# Mutating a nanobody against a Ppx/GppA phosphatase C-terminal domain-containing protein

The starting design is a 118-residue nanobody (VHH) modelled against a Ppx/GppA phosphatase C-terminal domain-containing protein from Actinomycetota. All structures and binding outcomes here are computed, not measured.

Target sequence: MSPPSPHHRHSYYVIRNSDLLSGFTDREIELIALIARYHRKGLPRATHPEFAALPKADQRLVRACAGLLRICIGLDRTHDARVAAIEVQADDGLLTVTAVPRDGVDIGLELFSAAERTDLLTEALDLTVQVAGAT

Starting design: QVQLVESGGGLVQPGGSLRLSCAASGFTISGYIMNWYRQVPGQGLEWVTSIDVNGKTFYADSVKGRFTVSRDNPKSTVSLQMNSLKPEDTGVYYCMAQATRPSQESHWGQGTQVTVSS

Co-folded model of the target and the binder:
Amino acid sequence: MSPPSPHHRHSYYVIRNSDLLSGFTDREIELIALIARYHRKGLPRATHPEFAALPKADQRLVRACAGLLRICIGLDRTHDARVAAIEVQADDGLLTVTAVPRDGVDIGLELFSAAERTDLLTEALDLTVQVAGAT
Amino acid sequence: QVQLVESGGGLVQPGGSLRLSCAASGFTISGYIMNWYRQVPGQGLEWVTSIDVNGKTFYADSVKGRFTVSRDNPKSTVSLQMNSLKPEDTGVYYCMAQATRPSQESHWGQGTQVTVSS
């Protein structure tokens, strides 16, 4: 029986121990596993040994990818694929994540949820991150 | 208890001005990016402006040159000066404290109504 908590660490161990990723290097598997661990609300911290052992460039990559994934999870809050596409633009300290809805679909709840999930990407990039709907 | 409370909304004629205020209690705003969003009738939630922890400001193209955001960290307030108001500025304006670290929580206000009509 799996331990009951925490669920985000469970994803790490499943990925790390999977035979399905045999075409990736050990480094690539570790990065994928850490991104899966940290896309939920939890800090990739210096006290986490697997994260702390990474070179600084890989630490930044893990934080940025997990941060973007947290936003994307908010954009698919209803699991109905209401967002058809994402566009990203960076300009002068601002990162804009623009969600493009499917035709005739309201994505207000998705935008609200995604706007609350920008913290890790903001920290990783040292940018102001905002989420907007396409006009 | 953490709260953001907006005030200053109302009815104004086109070309008029309003000043919105957002008061925070139960936390300090100094580590947060402070935002204004608006819910426009018949449209979704729209980002209006941000002011970051260092006081750098960002504006949606639709409000540049007309709106000015400011923050007063000791008083835990954010203000939005809205000039040259247009009917398309009508909506419910929300103050939002955006977390900049995963250890923080983001907070939304309840909103204040702005109506621009003849």

Numbering runs sequentially along each chain and follows no antibody scheme.

CDR3 lies along a target helix, with M96 against target A115, T100 against target T122, S106 against target E116, and P102 between target L120 and loop residue L43. Binder Q98 hydrogen-bonds to target T118 and the backbone of V129, while binder E105 forms a salt bridge with target K41.

In CDR1, I33 rests on target strand residue T128. In CDR2, F58 covers target G93, L94 and T128, and K56 engages both the charge and the backbone of target D92. The framework sets L45 and W108 on target F112 and W47 on target Q130, with W108 also hydrogen-bonding to target E116. This is the first working design.

## Trial 1

Change: D52S+E105Y+S106K. Predicted verdict: strongly destabilizing for binding.

The variant has no reliable placement on the target. Tyrosine cannot keep the salt bridge from binder E105 to target K41, and lysine needs more room than serine beside target E116, despite its complementary charge. Binder D52 only grazes target T128 beforehand. The effects cannot be separated, and none of the mutations is kept.

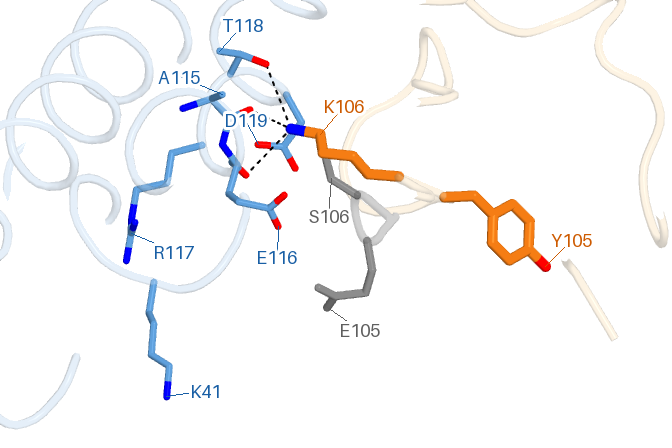
S106K and E105Y near target K41, E116 and D119, with old side chains in gray, new ones in orange and target residues in blue. Only one of the repeated predictions is pictured each time, with dashes for its possible hydrogen bonds; the text goes by what most predictions agree on, which may be fewer bonds.

## Trial 2

The A99Y+S103I+S106E combination severely compromises predicted affinity.

No dependable complex emerges. Glutamate at binder 106 would face target E116, so repulsion is plausible. Tyrosine may also crowd the spot where binder A99 skims target T118 and D119, whereas binder S103 has no steady contact to lose. The working design stands.

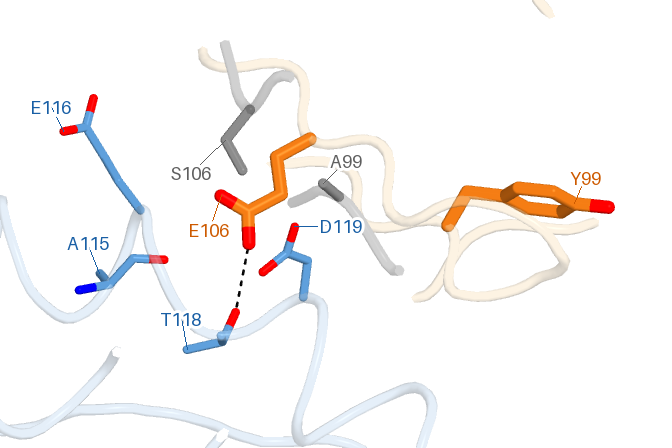
S106E and A99Y beside target A115, E116, T118 and D119.

## Trial 3

D52N+F58Y+P102V vs. the working design: stronger predicted binding.

Binder Y58 keeps the ring contacts with target G93, L94 and T128 and adds a hydrogen bond to the backbone of D92. Binder V102 gives up target L43, stays on L120, and meets E123 through packing and a hydrogen bond from its own backbone. Unlike proline, valine has a backbone NH to donate. Binder N52, like the aspartate, only brushes target T128. The new hydrogen bonds may explain the gain, though no mutation is isolated. All three carry forward.

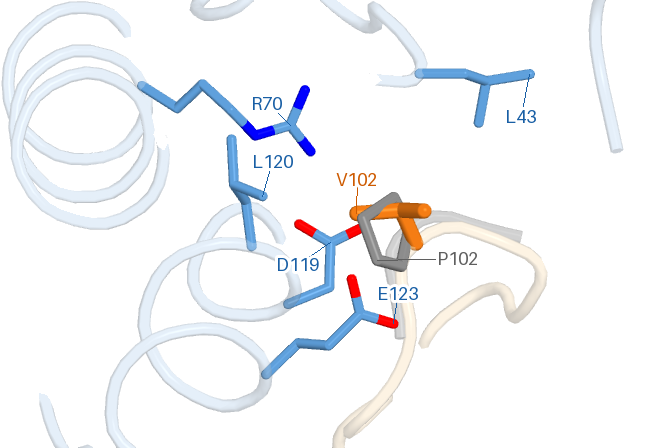
P102V among target L43, D119, L120 and E123.

## Trial 4

Change: S50L. Predicted verdict: stabilizing for binding.

Serine at this CDR2 position hardly reaches target T128, while leucine lies against both T128 and Q130. Binder Y58 loses contact with target G93 and T128 in exchange. Leucine probably helps by covering the nonpolar parts of these polar strand residues. S50L joins the working design, in which N52 now hydrogen-bonds to target T128 and V102 also reaches target L43 and D119.

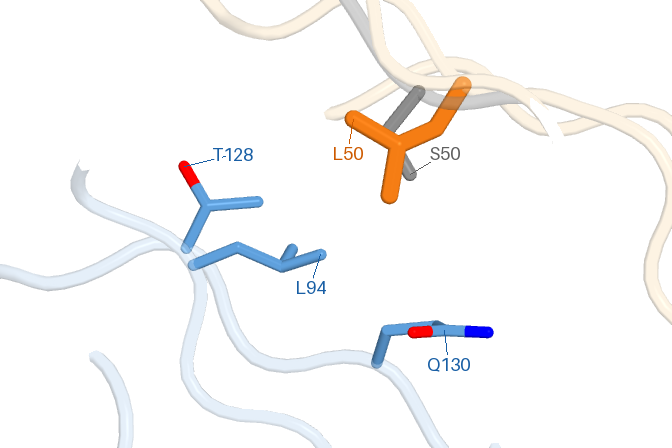
S50L beside target L94, T128 and Q130.

## Trial 5

The I33L+T100K+V102I combination sharply lowers predicted affinity.

Binder L33 still meets target T128, but K100 trades threonine's packing on target T122 for glancing contacts. Binder I102 loses target D119 and the backbone hydrogen bond to E123, and binder L50 leaves target Q130. New contacts from binder E46 to target T135 and binder W47 to target A132 do not compensate. The longer CDR3 side chains may shift the nanobody's seating. The variant is dropped.

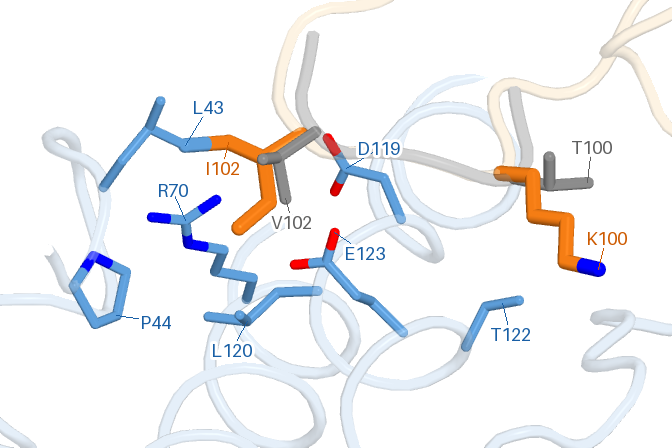
V102I and T100K near target L43, D119, T122 and E123.

## Trial 6

N52R vs. the working design: far weaker predicted binding.

Asparagine hydrogen-bonds to target T128, and with arginine the nanobody finds no settled position. The long, charged side chain probably does not fit a site that accommodates the shorter asparagine and aspartate. Binder N52 stays.

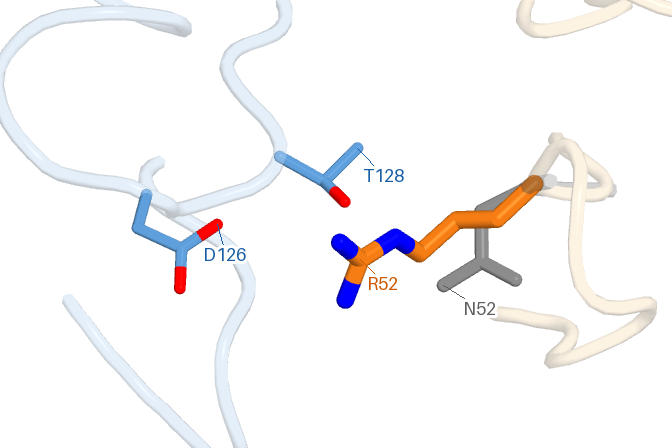
N52R beside target D126 and T128.

## Trial 7

Change: R101G. Predicted verdict: strongly destabilizing for binding.

Binder R101 only grazes target D119 and E123, yet the glycine variant cannot be placed reliably. Direct contacts do not explain this. Arginine may attract the acidic helix from a distance, or glycine may make CDR3 too flexible. The arginine is retained.

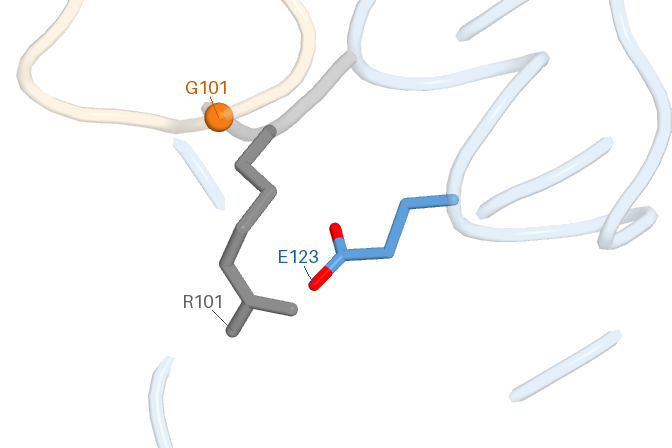
R101G near target E123.

## Trial 8

The I33Y+Y58L+R101I combination greatly reduces predicted affinity.

The bound arrangement becomes uncertain. Leucine at binder 58 lacks the ring that meets target L94 and the hydroxyl available to the D92 backbone. Tyrosine at binder 33 may be too bulky against target T128, and R101I removes a positive charge near the acidic helix. Any of these could contribute, and none is kept.

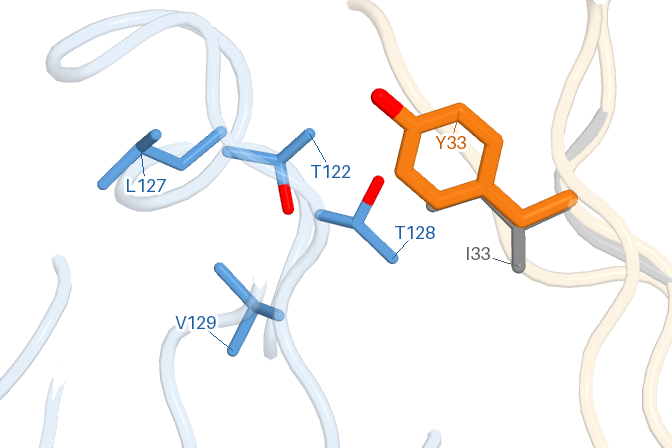
I33Y near target T122, L127, T128 and V129, with the variant laid onto the earlier design's pose.

## Trial 9

L50S+T100V+V102P vs. the working design: weaker predicted binding.

Binder S50 replaces leucine's strand packing with a hydrogen bond to target Q130. Binder V100 keeps target T122, but P102 loses target E123. Hydrogen bonds from binder N52 to target T128 and from binder K56 to the target D92 backbone also disappear. In return, binder Y37 hydrogen-bonds to target Q130, and binder K56 and Y58 gain some packing. Since L50S reverses the gain of trial 4, it is a likely contributor. The working design is unchanged.

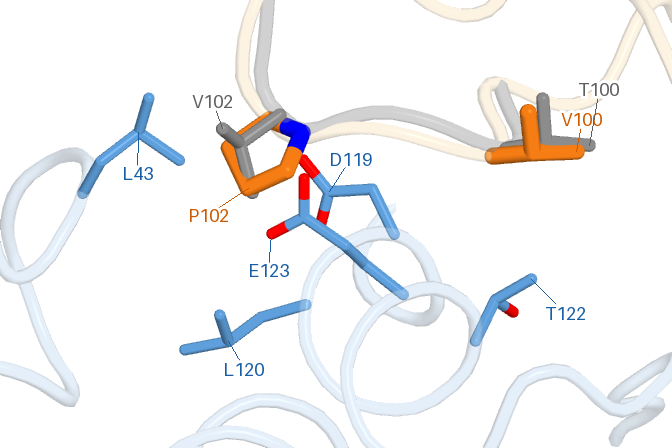
V102P and T100V beside target L43, L120, T122 and E123.

## Trial 10

Change: Y58V+V102I+Q104H. Predicted verdict: strongly destabilizing for binding.

There is no trustworthy pose to inspect. Valine at binder 58 cannot reproduce tyrosine's hydrogen bond to target D92, and isoleucine at binder 102 adds bulk against target L43 and the helix. Binder Q104 has only marginal contact with target D119 to lose. The cause remains unresolved, and the set is discarded.

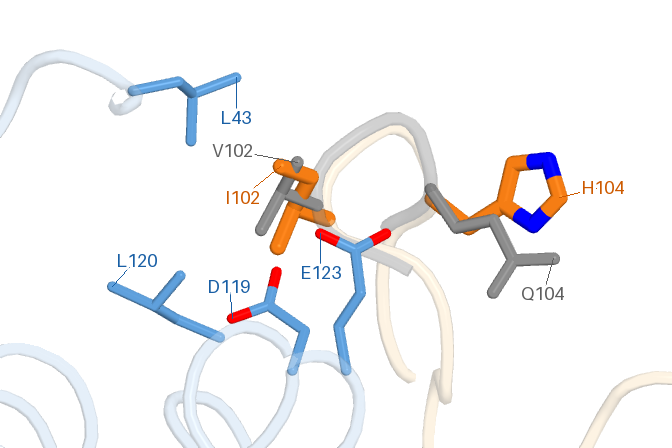
V102I and Q104H near target L43, D119, L120 and E123.

## Trial 11

The I33V+L50F+A99E combination severely compromises predicted affinity.

The nanobody no longer docks convincingly. Glutamate at binder 99 would bring a negative charge close to target D119. Over target T128, valine shortens binder 33, while a rigid ring at binder 50 may fit less easily than leucine. Nothing carries forward.

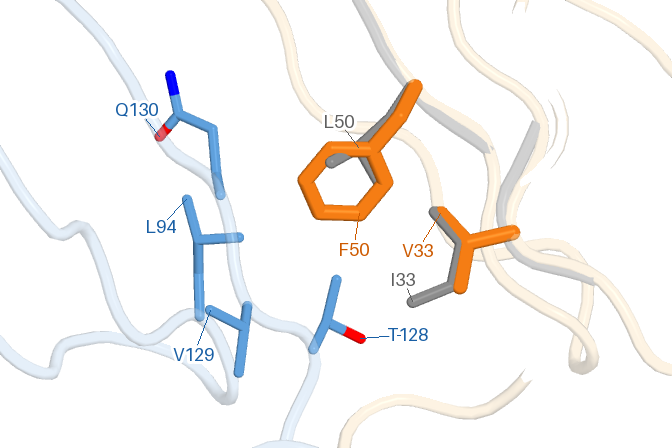
L50F and I33V near target L94, T128 and Q130, with the variant laid onto the earlier design's pose.

## Trial 12

L50I+R101L+V102I vs. the working design: far weaker predicted binding.

Binder I50 preserves the contacts with target T128 and Q130, and binder Y58 regains target T128. In CDR3, L101 still skims target D119 and E123, now without a charge, while I102 has no steady hold on the target. The loss therefore seems to arise in CDR3, where either mutation could be responsible. The working design stands.

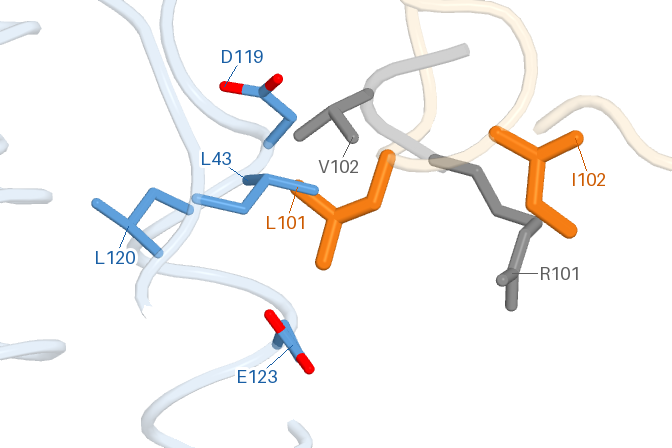
V102I and R101L near target L43, D119, L120 and E123, with the old binder laid onto the new pose.

## Trial 13

Change: T100V+R101D+S106Q. Predicted verdict: strongly destabilizing for binding.

No well-defined complex results. Aspartate reverses the charge at binder 101 near target D119 and E123, making repulsion a reasonable suspect. Glutamine enlarges binder 106 against target E116, while valine at binder 100 can still meet target T122, as trial 9 shows. The set is dropped.

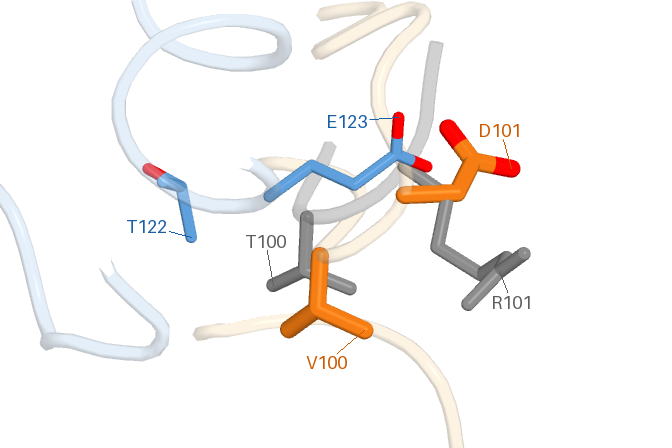
T100V and R101D near target T122 and E123, with the variant laid onto the earlier design's pose.

## Trial 14

The Y58D mutation sharply lowers predicted affinity.

Tyrosine lies on target L94 and hydrogen-bonds to the D92 backbone, whereas the aspartate variant has no reliable placement. A short carboxylate is probably a poor partner for both the hydrophobic leucine and the acidic loop. Binder Y58 stays.

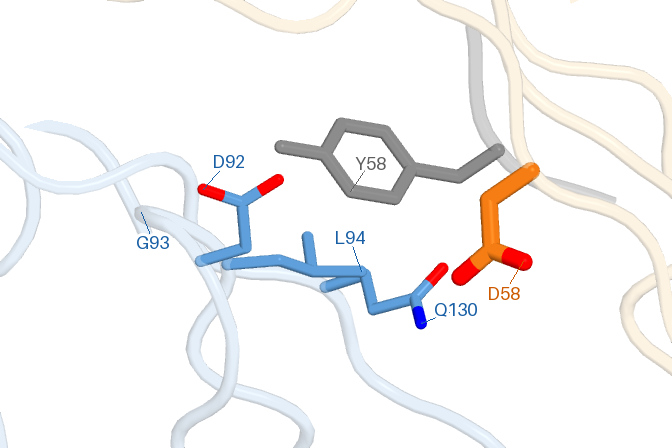
Y58D beside target D92, G93, L94 and Q130.

## Trial 15

Y58T vs. the working design: far weaker predicted binding.

Threonine still touches target L94 but loses the hydrogen bond to the D92 backbone, so even an uncharged replacement is costly. The starting phenylalanine sits here without that bond, which suggests that the ring's size and reach also matter. Tyrosine is retained.

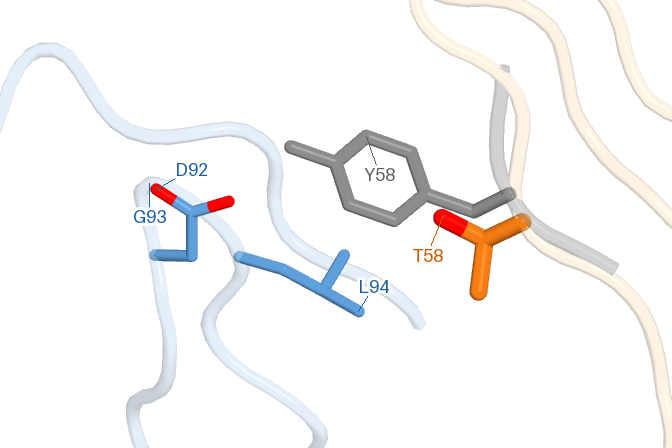
Y58T beside target D92, G93 and L94.

## Trial 16

Change: I33T+M96F+V102P. Predicted verdict: stabilizing for binding.

Binder F96 extends methionine's contact with target A115 to E116 as well. Binder P102 keeps the packing on target L43, D119, L120 and E123 without the backbone hydrogen bond, and binder T33 only brushes target T128. Broader helix coverage and a stiffer CDR3 may outweigh those losses, but the credit cannot be divided. All three mutations carry forward.

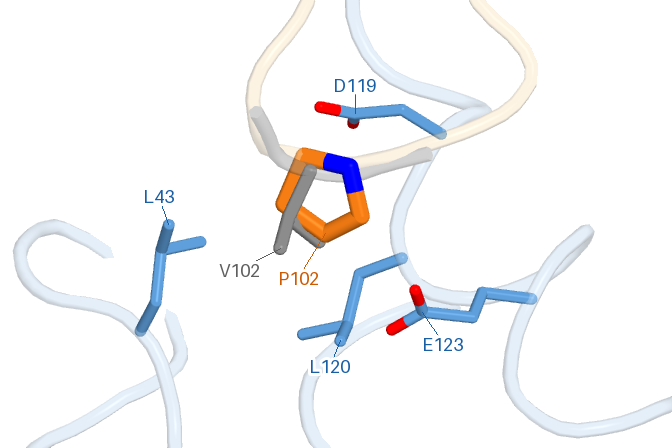
V102P among target L43, D119, L120 and E123.

## Trial 17

The L50F+Q98H+P102R combination greatly reduces predicted affinity.

The variant has no dependable bound position. Histidine is unlikely to reproduce the hydrogen bonds by which binder Q98 links target T118 and V129. Arginine may overfill the site by target L43 and L120 despite the nearby acids, and phenylalanine adds bulk over target T128. None is kept.

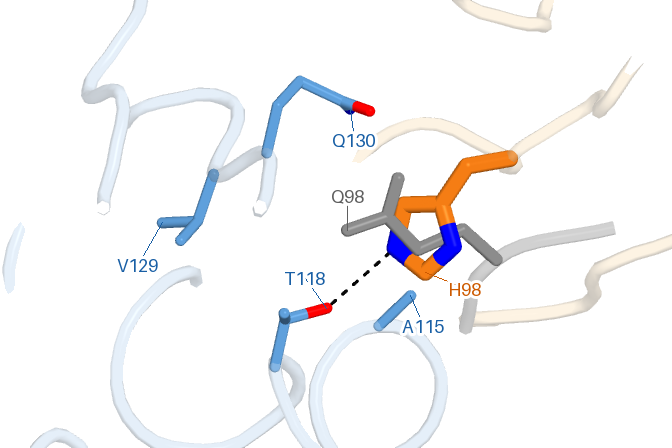
Q98H near target A115, T118, V129 and Q130.

## The final design

The best design comes from trial 16 and carries I33T+S50L+D52N+F58Y+M96F, with position 102 back at proline. It is predicted to bind far better than the start, and its interface is modelled with confidence.

Final sequence: QVQLVESGGGLVQPGGSLRLSCAASGFTISGYTMNWYRQVPGQGLEWVTLINVNGKTYYADSVKGRFTVSRDNPKSTVSLQMNSLKPEDTGVYYCFAQATRPSQESHWGQGTQVTVSS

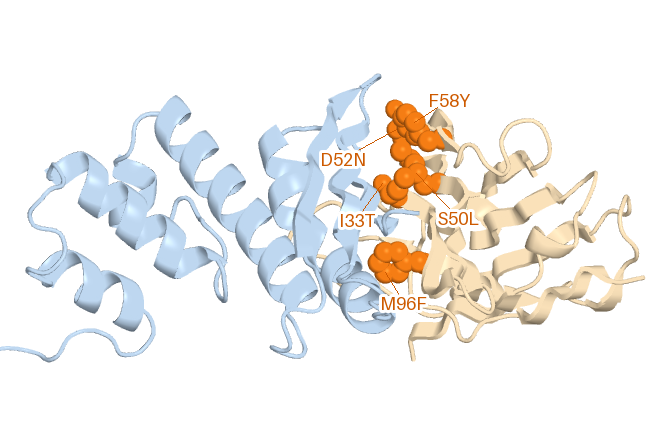
The whole final complex, with the target in pale blue, the binder in pale orange and side chains that differ from the start as orange spheres.

## What this target wants from a binder

Along the target's strands and D92 loop, the predictions favor leucine at binder 50 over target T128, a short polar side chain at binder 52, and tyrosine at binder 58 reaching target L94 and the D92 backbone. Single mutations support each preference. Binder K56 supplies the countercharge to target D92.

Along the helix, they favor arginine at binder 101 despite its light contact. Evidence from combined mutations also points to phenylalanine at binder 96, compact residues at 99, 100 and 106, and proline or valine at 102. Binder Q98 ties helix to strand. In the framework, L45 and W108 cover target F112, W47 meets target Q130, and Y37 hydrogen-bonds to the target V131 backbone, although these framework positions go untested.

The predictions disfavor aspartate or threonine at binder 58, arginine at 52 and glycine at 101. Less certainly, because they appear only in combinations, they argue against acidic residues facing target E116, D119 and E123, phenylalanine at binder 50, and isoleucine or arginine at binder 102.